# Nanobody contacts with the ADAM12 disintegrin domain

A surface made of loops, acidic side chains and small nonpolar patches poses an awkward chemical problem. Its carboxylates and exposed backbone groups are already well served by water, so a binder must replace that water with accurately placed partners while fitting an irregular shape. The target here was such a surface, on the disintegrin domain of mouse ADAM12 (disintegrin and metalloproteinase domain-containing protein 12), and the binder was a 125-residue nanobody. All structures and effects on binding described here were computed by structure prediction, not measured in the laboratory.

Target sequence: GRKCGNGYVEEGEECDCGEPEECTNRCCNATTCTLKPDAVCAHGQCCEDCQLKPPGTACRGSSNSCDLPEFCTGTAPHCPANVYLHD

Starting nanobody: QVQLQESGGGLVQAGGSLRLSCAASGGTISRYLMGWFRQAPGKEREFVAASTRSGGSAYYADSVRGRFTISRDNAKNTVYLEMNSLKPEDTAVYYCAAIRPGYYDLFAPENADFWGQGTQVTVSS

The two are predicted to dock like this:
């Protein structure tokens, strides 16, 4: 079954900060694996100070000439999947 | 089992204002992000606004930022959308949604847990 505190955000959990004594993420209640009341996120490259970063914020740079940089959507805490230019 | 019911829609002239309400029953809204979405004919349902669980922060689609204000009253189990400076392109069915925050696209319609039935807003020019 699911286990709060294992370091992975599983189905039914809002966040996972590991053991309560070791958690430094102020957006997450490590005991219950729930976000703090004003938080909408705790993890991800598009989460800052418990809030989503604005749309258009860069979260991954281009790695080659066929690879476009990635930008936060403003609706999700994770950085979107890579987008590549077609030749 | 949260059930959501929107009200306050109607016909309004461009430049006008409306206030939508979303009353919840069968459970408290206090643990959900509460959002408003809308769907115009022939278009996909799109995000409009969302309020954090305490109401301390809000998110808005660019098309409505500065004109719409979301608020909530957890004691009354109700969410509101104040719509000002309305435009014909705001014409749509407006839906209230309850969203459990998590590690996914919070404002994608497929990730909402509960939906209301919708209320029609029509803005005439």
């Amino acid at each position: 079954g699911r286990k709060c505190g294992n370091g992975y955000v599983e189905e039914g959990e809002e966040c996972d900060c590991g053991e309560p004594e070791e958690c430094t993420n102020r957006c997450c209640n490590a005991t219950t694996c729930t976000l703090k009341p004003d938080a909408v996120c705790a993890h991800g490259q598009c989460c800052e100070d418990c809030q989503l970063k604005p749309p258009g914020t860069a979260c991954r740079g281009s790695s080659n000439s066929c690879d476009l940089p990635e930008f936060c959507t403003g609706t999700a805490p994770h950085c979107p999947a890579n987008v590549y230019l077609h030749d | 089992q949260v059930q959501l019911q929107e009200s306050g829609g109607g016909l309004v002239q461009a430049g006008g204002s409306l206030r939508l309400s979303c009353a919840a029953s069968g459970g408290t809204i206090s643990r959900y992000l509460m959002g408003w979405f809308r769907q115009a004919p022939g278009k996909e349902r799109e995000f409009v606004a969302a309020s954090t669980r305490s109401g301390g922060s809000a998110y808005y689609a660019d098309s409505v930022r500065g004109r719409f204000t979301i608020s909530r009253d957890n004691a009354k189990n109700t969410v509101y959308l104040e719509m000002n400076s309305l435009k014909p392109e705001d014409t749509a069915v407006y839906y209230c949604a309850a969203i459990r925050p998590g590690y996914y696209d919070l404002f994608a319609p497929e990730n909402a847990d509960f939906w209301g039935q919708g209320t029609q807003v029509t803005v005439s020019s």

Residues are numbered sequentially along each chain, without an antibody numbering scheme. At the start, the binder's CDR1 touched target Val40, its CDR2 reached target Glu14, Leu35, Asp38, Val40, Gln51 and Leu52, and its CDR3 stretched from target Gly12 to Thr75 and His78. Every edit was made in the binder, and each trial was compared with the working design, the best one obtained up to that point.

## The Asp38 loop and the His78 edge

The first trial combined Ser54→Gln + Tyr103→Gly. In CDR2, Ser54 had hydrogen-bonded to target Asp38, while in CDR3, Tyr103 had rested against target His43, Gly44, Pro77 and His78. The modelled interaction got stronger, and the pair entered the working design. Gln54 lay against target Pro37 and Asp38 and bonded to the latter through its own backbone, whereas Gly103 only grazed target Pro77. Binder Arg53 and Tyr104 gained backbone hydrogen bonds to target Asp38 and His78, respectively, although binder Asp105 lost its bond to target Thr75. Removing the ring may have let the loops settle differently, but neither edit could be credited alone.

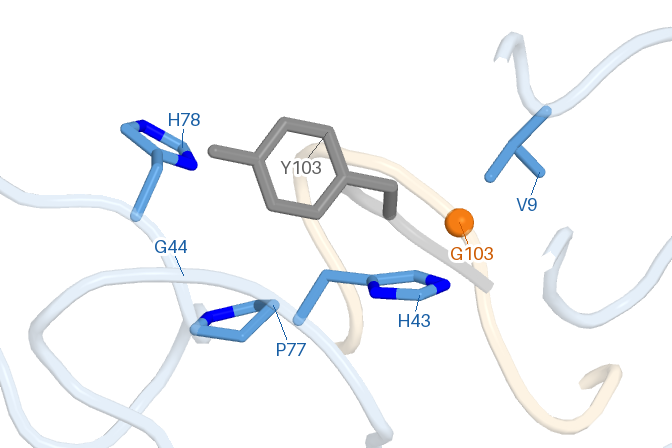
Tyr103→Gly near target His43, Gly44, Pro77 and His78, with the old side chain in gray, the new residue in orange and target residues in blue. Only one of the repeated predictions is pictured each time, with dashes for its possible hydrogen bonds; only those that persist from model to model count as bonds in the text.

The second trial introduced Arg53→His + Ser57→Leu + Gly102→Pro. Arg53 had hydrogen-bonded to the backbone of target Lys36, Pro37 and Ala39, Ser57 had bonded to target Gln51, and CDR3's Gly102 had lain at the fringe of target Glu14, Leu35 and Val40. Predicted affinity decreased sharply, and no reliable binding geometry emerged. Histidine lacks arginine's reach, leucine has no hydroxyl, and proline restricts the backbone, so any of these edits could have been responsible.

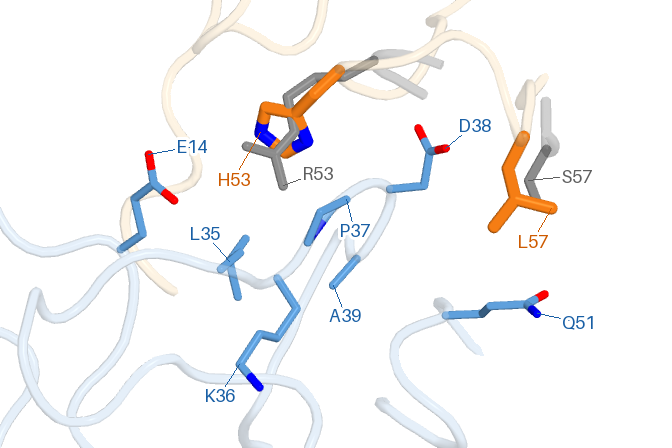
Arg53→His and Ser57→Leu beside the target's Leu35 to Ala39 stretch, Glu14 and Gln51.

Thr52→Tyr, in the third trial, changed a CDR2 residue that had hydrogen-bonded to target Asp38 and leaned on target Val40. The variant was predicted to bind far more weakly and could not be placed with confidence. Tyrosine carries its hydroxyl at the end of a long, rigid side chain, which probably could not fit where threonine had reached the carboxylate.

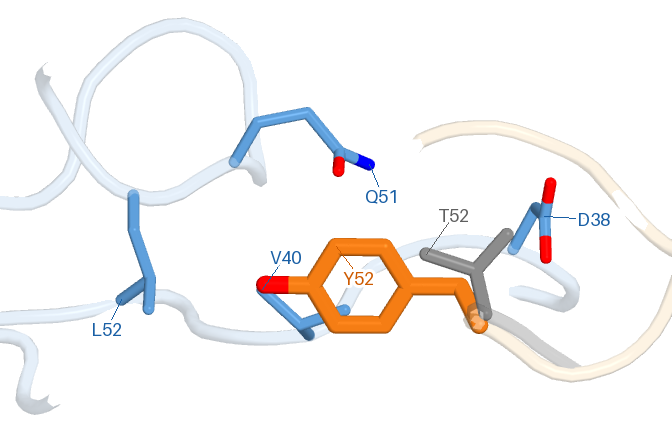
Thr52→Tyr laid onto the earlier design's pose, with target Asp38, Val40, Gln51 and Leu52.

## The Leu52 patch and its surroundings

The fourth trial paired Tyr59→Ile + Phe107→Val. Tyr59, in CDR2, had covered target Val40 and Leu52 while hydrogen-bonding to target Gln51 and the Leu52 backbone. Phe107, in CDR3, had touched target Leu52 and Thr75, with a main-chain bond to the latter. The combination was computed to be unfavorable. Ile59 retained only target Leu52, and Val107 only target Thr75, without the main-chain bond. Isoleucine cannot supply tyrosine's mix of a broad ring and a polar tip, which was a plausible cost, though the edits were not separated.

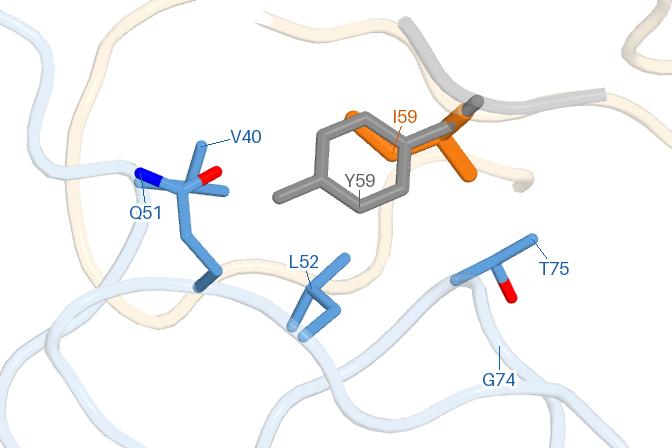
Tyr59→Ile among target Val40, Gln51, Leu52 and Thr75.

The fifth trial made the edits Gly56→Ile + Tyr59→Leu + Asp105→Ile. The backbone of Gly56 in CDR2 had bonded to target Asp38, Tyr59 had made the contacts just described, and Asp105 in CDR3 had skimmed target Thr75, Ala76 and His78. The modelled interaction got much weaker, leaving no dependable pose. The tyrosine hydroxyl was again absent, and a branched residue in place of glycine may have distorted the CDR2 turn, but the blame could not be apportioned.

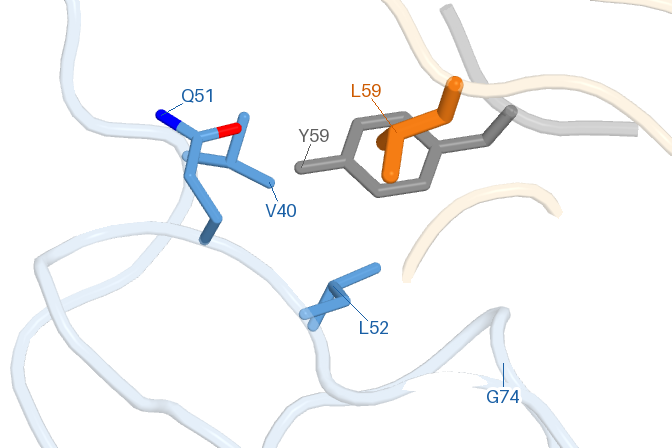
Tyr59→Leu next to target Val40, Gln51 and Leu52.

In the sixth trial, Gly55→Asp + Ala108→Tyr altered a CDR2 glycine that only brushed target Asp38 and a CDR3 alanine with no lasting target contact. This variant was predicted to bind much worse, and its position on the target was uncertain. The new carboxylate may have repelled target Asp38, or either larger residue may have upset the shape of its loop.

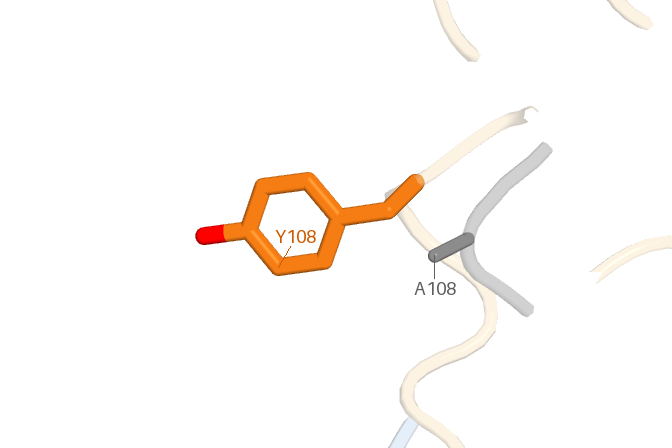
Ala108→Tyr, with no target residue close enough to be drawn.

## Side chains facing Pro37 and Thr75

The seventh trial, Gln54→Leu, replaced the residue lying against target Pro37 and Asp38. Predicted affinity was essentially unchanged, and the working design kept glutamine. Leucine reproduced the same contacts, including the bond from its backbone to target Asp38. The side-chain amide therefore seemed dispensable, as expected when the main chain does the hydrogen bonding.

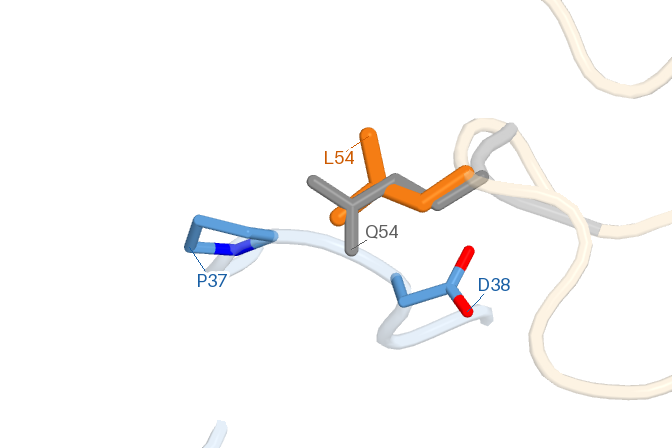
Gln54→Leu against target Pro37 and Asp38.

Phe107→Tyr, the eighth trial, added a hydroxyl to the ring that touched target Leu52 and Thr75. The edit was computed to be strongly unfavorable. Tyr107 still met both residues, but its main-chain bond to target Thr75 disappeared, as did the contacts of binder Tyr104 with target His78. Binder Asp105 regained a bond to target Thr75. The hydroxyl may have lacked room or a partner, displacing CDR3.

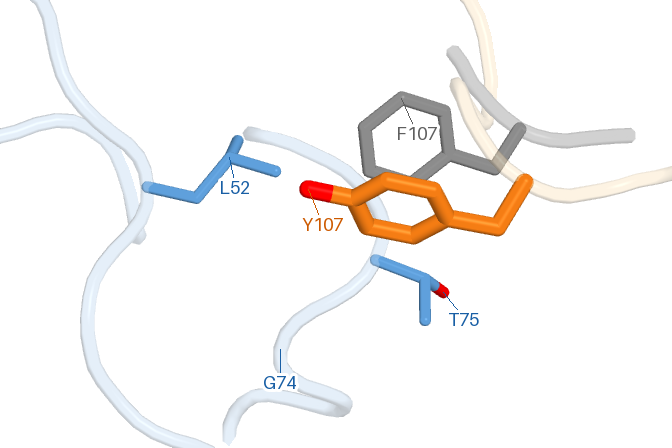
Phe107→Tyr beside target Leu52, Gly74 and Thr75.

The ninth trial, Arg53→Lys, kept the positive charge of the residue bonded to the backbone of target Lys36, Pro37 and Ala39. Predicted affinity decreased steeply. Lysine bonded only to the backbone of target Leu35. Arginine's flat guanidinium group can donate hydrogen bonds to several carbonyls at once, and a compact ammonium group apparently could not reproduce that arrangement.

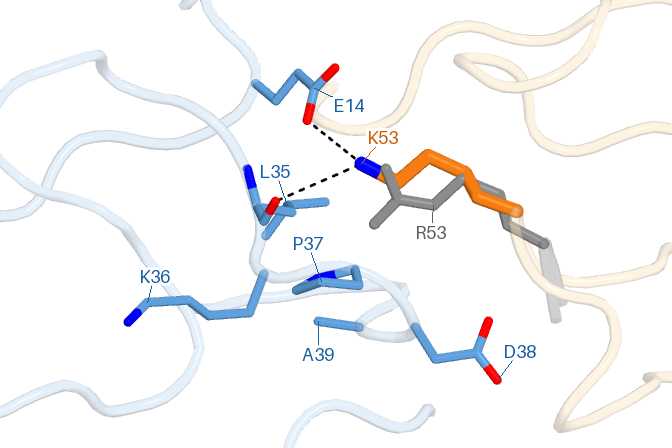
Arg53→Lys with target Glu14 and the Leu35 to Ala39 stretch.

Arg53→Ala, in the tenth trial, cut the same loop-binding side chain back to a methyl group. The variant was predicted to bind more weakly, though the loss was smaller than with lysine. Ala53 kept only the bond from its backbone to target Asp38, and binder Tyr104 and Phe107 lost their backbone bonds to the target. Both results suggested that the guanidinium group mattered more than charge alone. The contacts did not explain why lysine fared worse than alanine.

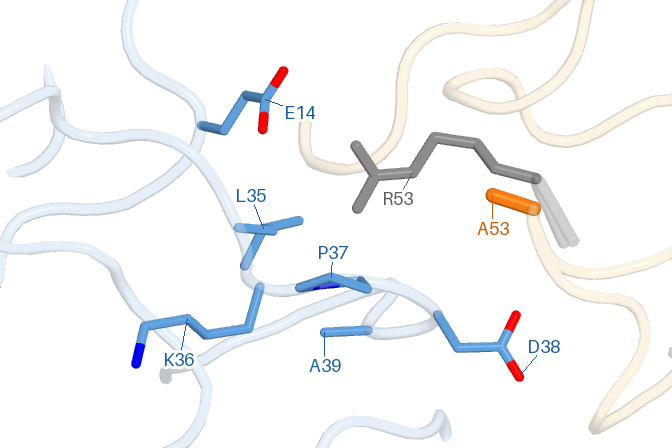
Arg53→Ala with target Glu14 and residues Leu35 through Ala39.

## Around Val40 and the CDR3 face

The eleventh trial was Leu33→Ser, at a CDR1 position that had touched target Val40. The modelled interaction became far weaker, and no trustworthy complex was obtained. A small polar residue would offer little to valine, and it might also remove support from the neighboring binder loops.

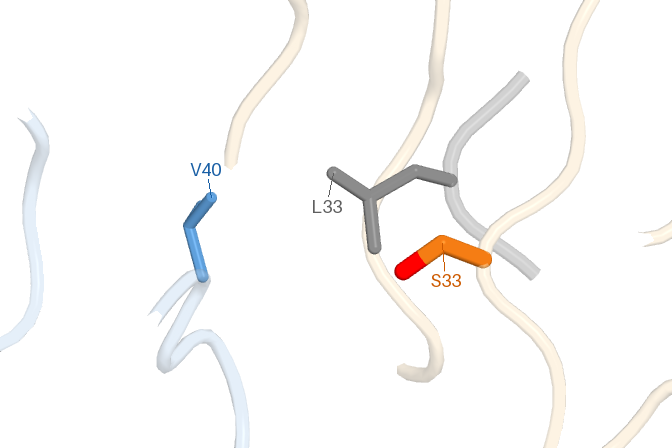
Leu33→Ser opposite target Val40.

The twelfth trial combined Gly56→Tyr + Phe107→Tyr, changing the glycine bonded to target Asp38 and the ring against target Leu52 and Thr75. Binding was predicted to be much worse. Tyr56 kept the backbone bond and also leaned on target Asp38, but Tyr107 touched only target Thr75. Binder Leu106 left target Val40, and binder Tyr104 left target His78. Since Phe107→Tyr alone had carried a large predicted penalty, little could be concluded about Tyr56.

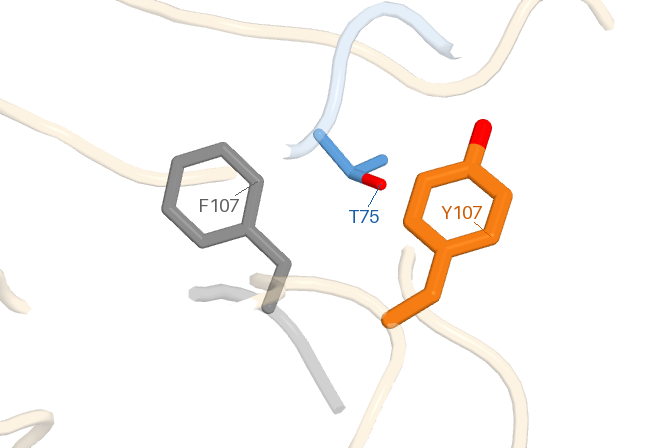
Phe107→Tyr near target Thr75, with the old binder laid onto the new pose.

Thr52→Ser, the thirteenth trial, removed a methyl group from the residue that bonded to target Asp38 and touched target Val40. The variant was predicted to bind more tightly and became the working design. Serine kept the hydrogen bond but lost the valine contact. Binder Leu106 also parted from target Val40, and binder Tyr59 lost its bond to target Gln51. The contacts thus did not account for the gain, although a tight space favoring a small hydroxyl residue would fit both this result and the one with tyrosine.

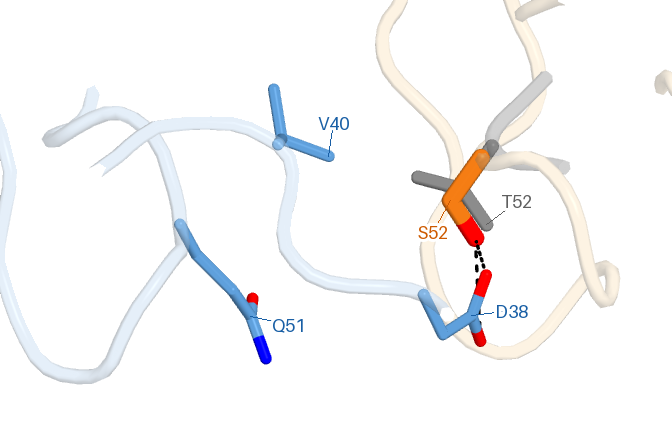
Thr52→Ser with target Asp38, Val40 and Gln51.

In the fourteenth trial, Phe107→Ala deleted the ring that lay against target Leu52 and Thr75. Predicted affinity stayed about level, and the edit was not adopted at this point. Ala107 touched only target Thr75 and lacked the main-chain bond, but binder Asp105 bonded to that threonine and binder Leu106 moved against it. These neighbors may have compensated. The tolerance of alanine hinted that the fourth trial's loss arose at position 59, although valine had never been tested alone.

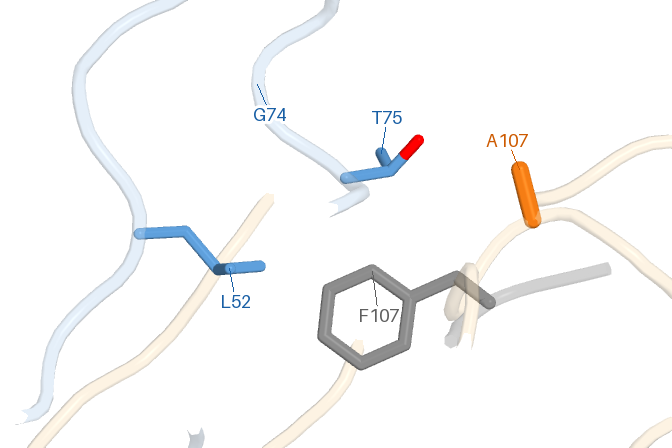
Phe107→Ala beside target Leu52, Gly74 and Thr75.

## The carboxylates of Asp38 and Glu14

The fifteenth trial joined Ser52→Arg + Asp105→Ser. Ser52 had bonded to target Asp38, and Asp105 had sat loosely by target Thr75, Ala76 and His78. The pair was computed to be highly unfavorable, with no credible binding mode. Although arginine complements aspartate in charge, it was probably too large for position 52, as tyrosine had seemed to be. A contribution from Asp105→Ser could not be excluded.

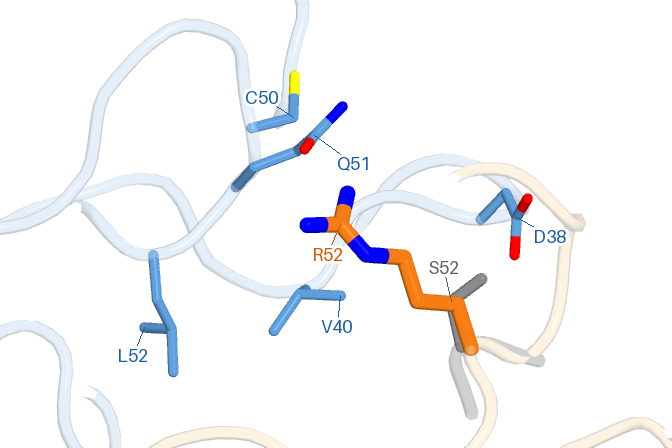
Ser52→Arg laid onto the earlier design's pose, among target Asp38, Val40, Gln51 and Leu52.

The sixteenth trial altered CDR3 with Pro101→Leu + Tyr104→Arg + Phe107→Ala. Pro101 had touched target Glu14, Tyr104 had lain against and bonded to target His78, and Phe107 had met target Leu52 and Thr75. Predicted affinity increased, and all three edits were kept. Leu101 covered target Gly12 and Glu14, Arg104 bonded to the backbone of target Glu13, and Ala107 stayed on target Thr75. Target Glu14 also gained a salt bridge from binder Arg53 and a hydrogen bond from the backbone of binder Gly102. Meanwhile, binder Arg53 lost its bond to target Lys36, and binder Leu33 left target Val40. Because Phe107→Ala alone had been neutral, the gain probably involved position 101, 104 or both, through closer engagement of the acidic loop.

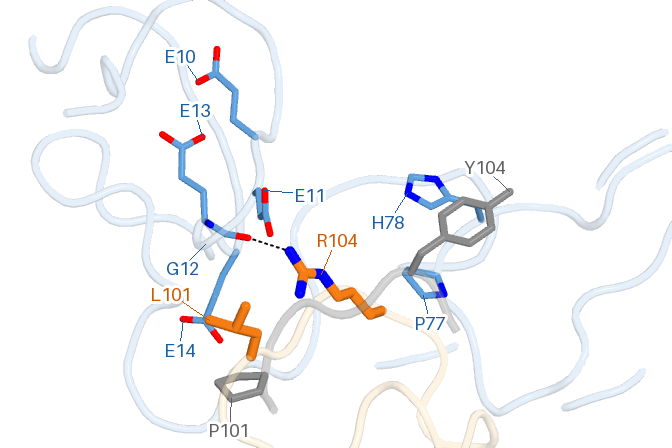
Tyr104→Arg and Pro101→Leu with the target's Glu10 to Glu14 stretch, Pro77 and His78.

## The interface as a whole

That variant was the best overall, carrying Thr52→Ser + Ser54→Gln + Pro101→Leu + Tyr103→Gly + Tyr104→Arg + Phe107→Ala. It was predicted to bind far better than the starting nanobody, with a confidently modelled interface.

Final nanobody: QVQLQESGGGLVQAGGSLRLSCAASGGTISRYLMGWFRQAPGKEREFVAASSRQGGSAYYADSVRGRFTISRDNAKNTVYLEMNSLKPEDTAVYYCAAIRLGGRDLAAPENADFWGQGTQVTVSS

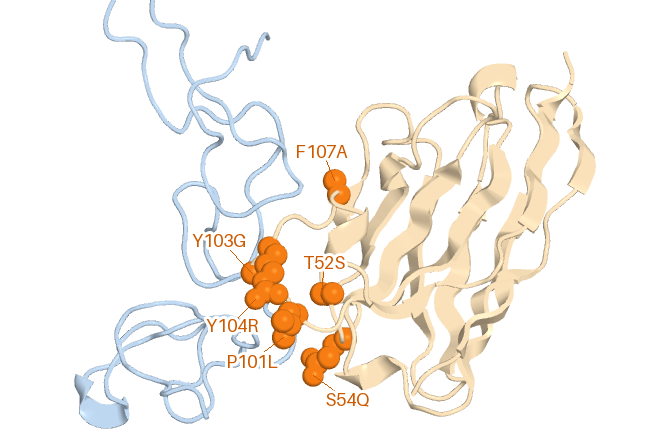
The whole final complex, with the target in pale blue, the binder in pale orange and the side chains that differ from the start as orange spheres.

The predictions favored a compact CDR2 around target Asp38, with a small hydroxyl side chain at binder position 52 and backbone hydrogen bonds from positions 53, 54 and 56. Position 54 accepted glutamine or leucine, whereas position 53 called for arginine, which ultimately paired with target Glu14. Tyrosine at binder position 59 covered target Val40 and Leu52, and no variant replacing it fared well. Leucine was preferred to serine at position 33, perhaps as structural support, since its direct contact was eventually lost.

In CDR3, the favored combination placed Leu101, Gly102 and Arg104 along target Gly12 to Glu14, with Gly103 bonded backbone to backbone with target Val40. Binder Asp105, Leu106 and Ala107 gathered around target Thr75, and position 107 needed no ring. The predictions argued against bulk at position 52, lysine or alanine at 53, serine at 33 and tyrosine at 107. Less certainly, because the edits came in groups, they also discouraged replacing the glycines at 55 and 56 or the tyrosine at 59.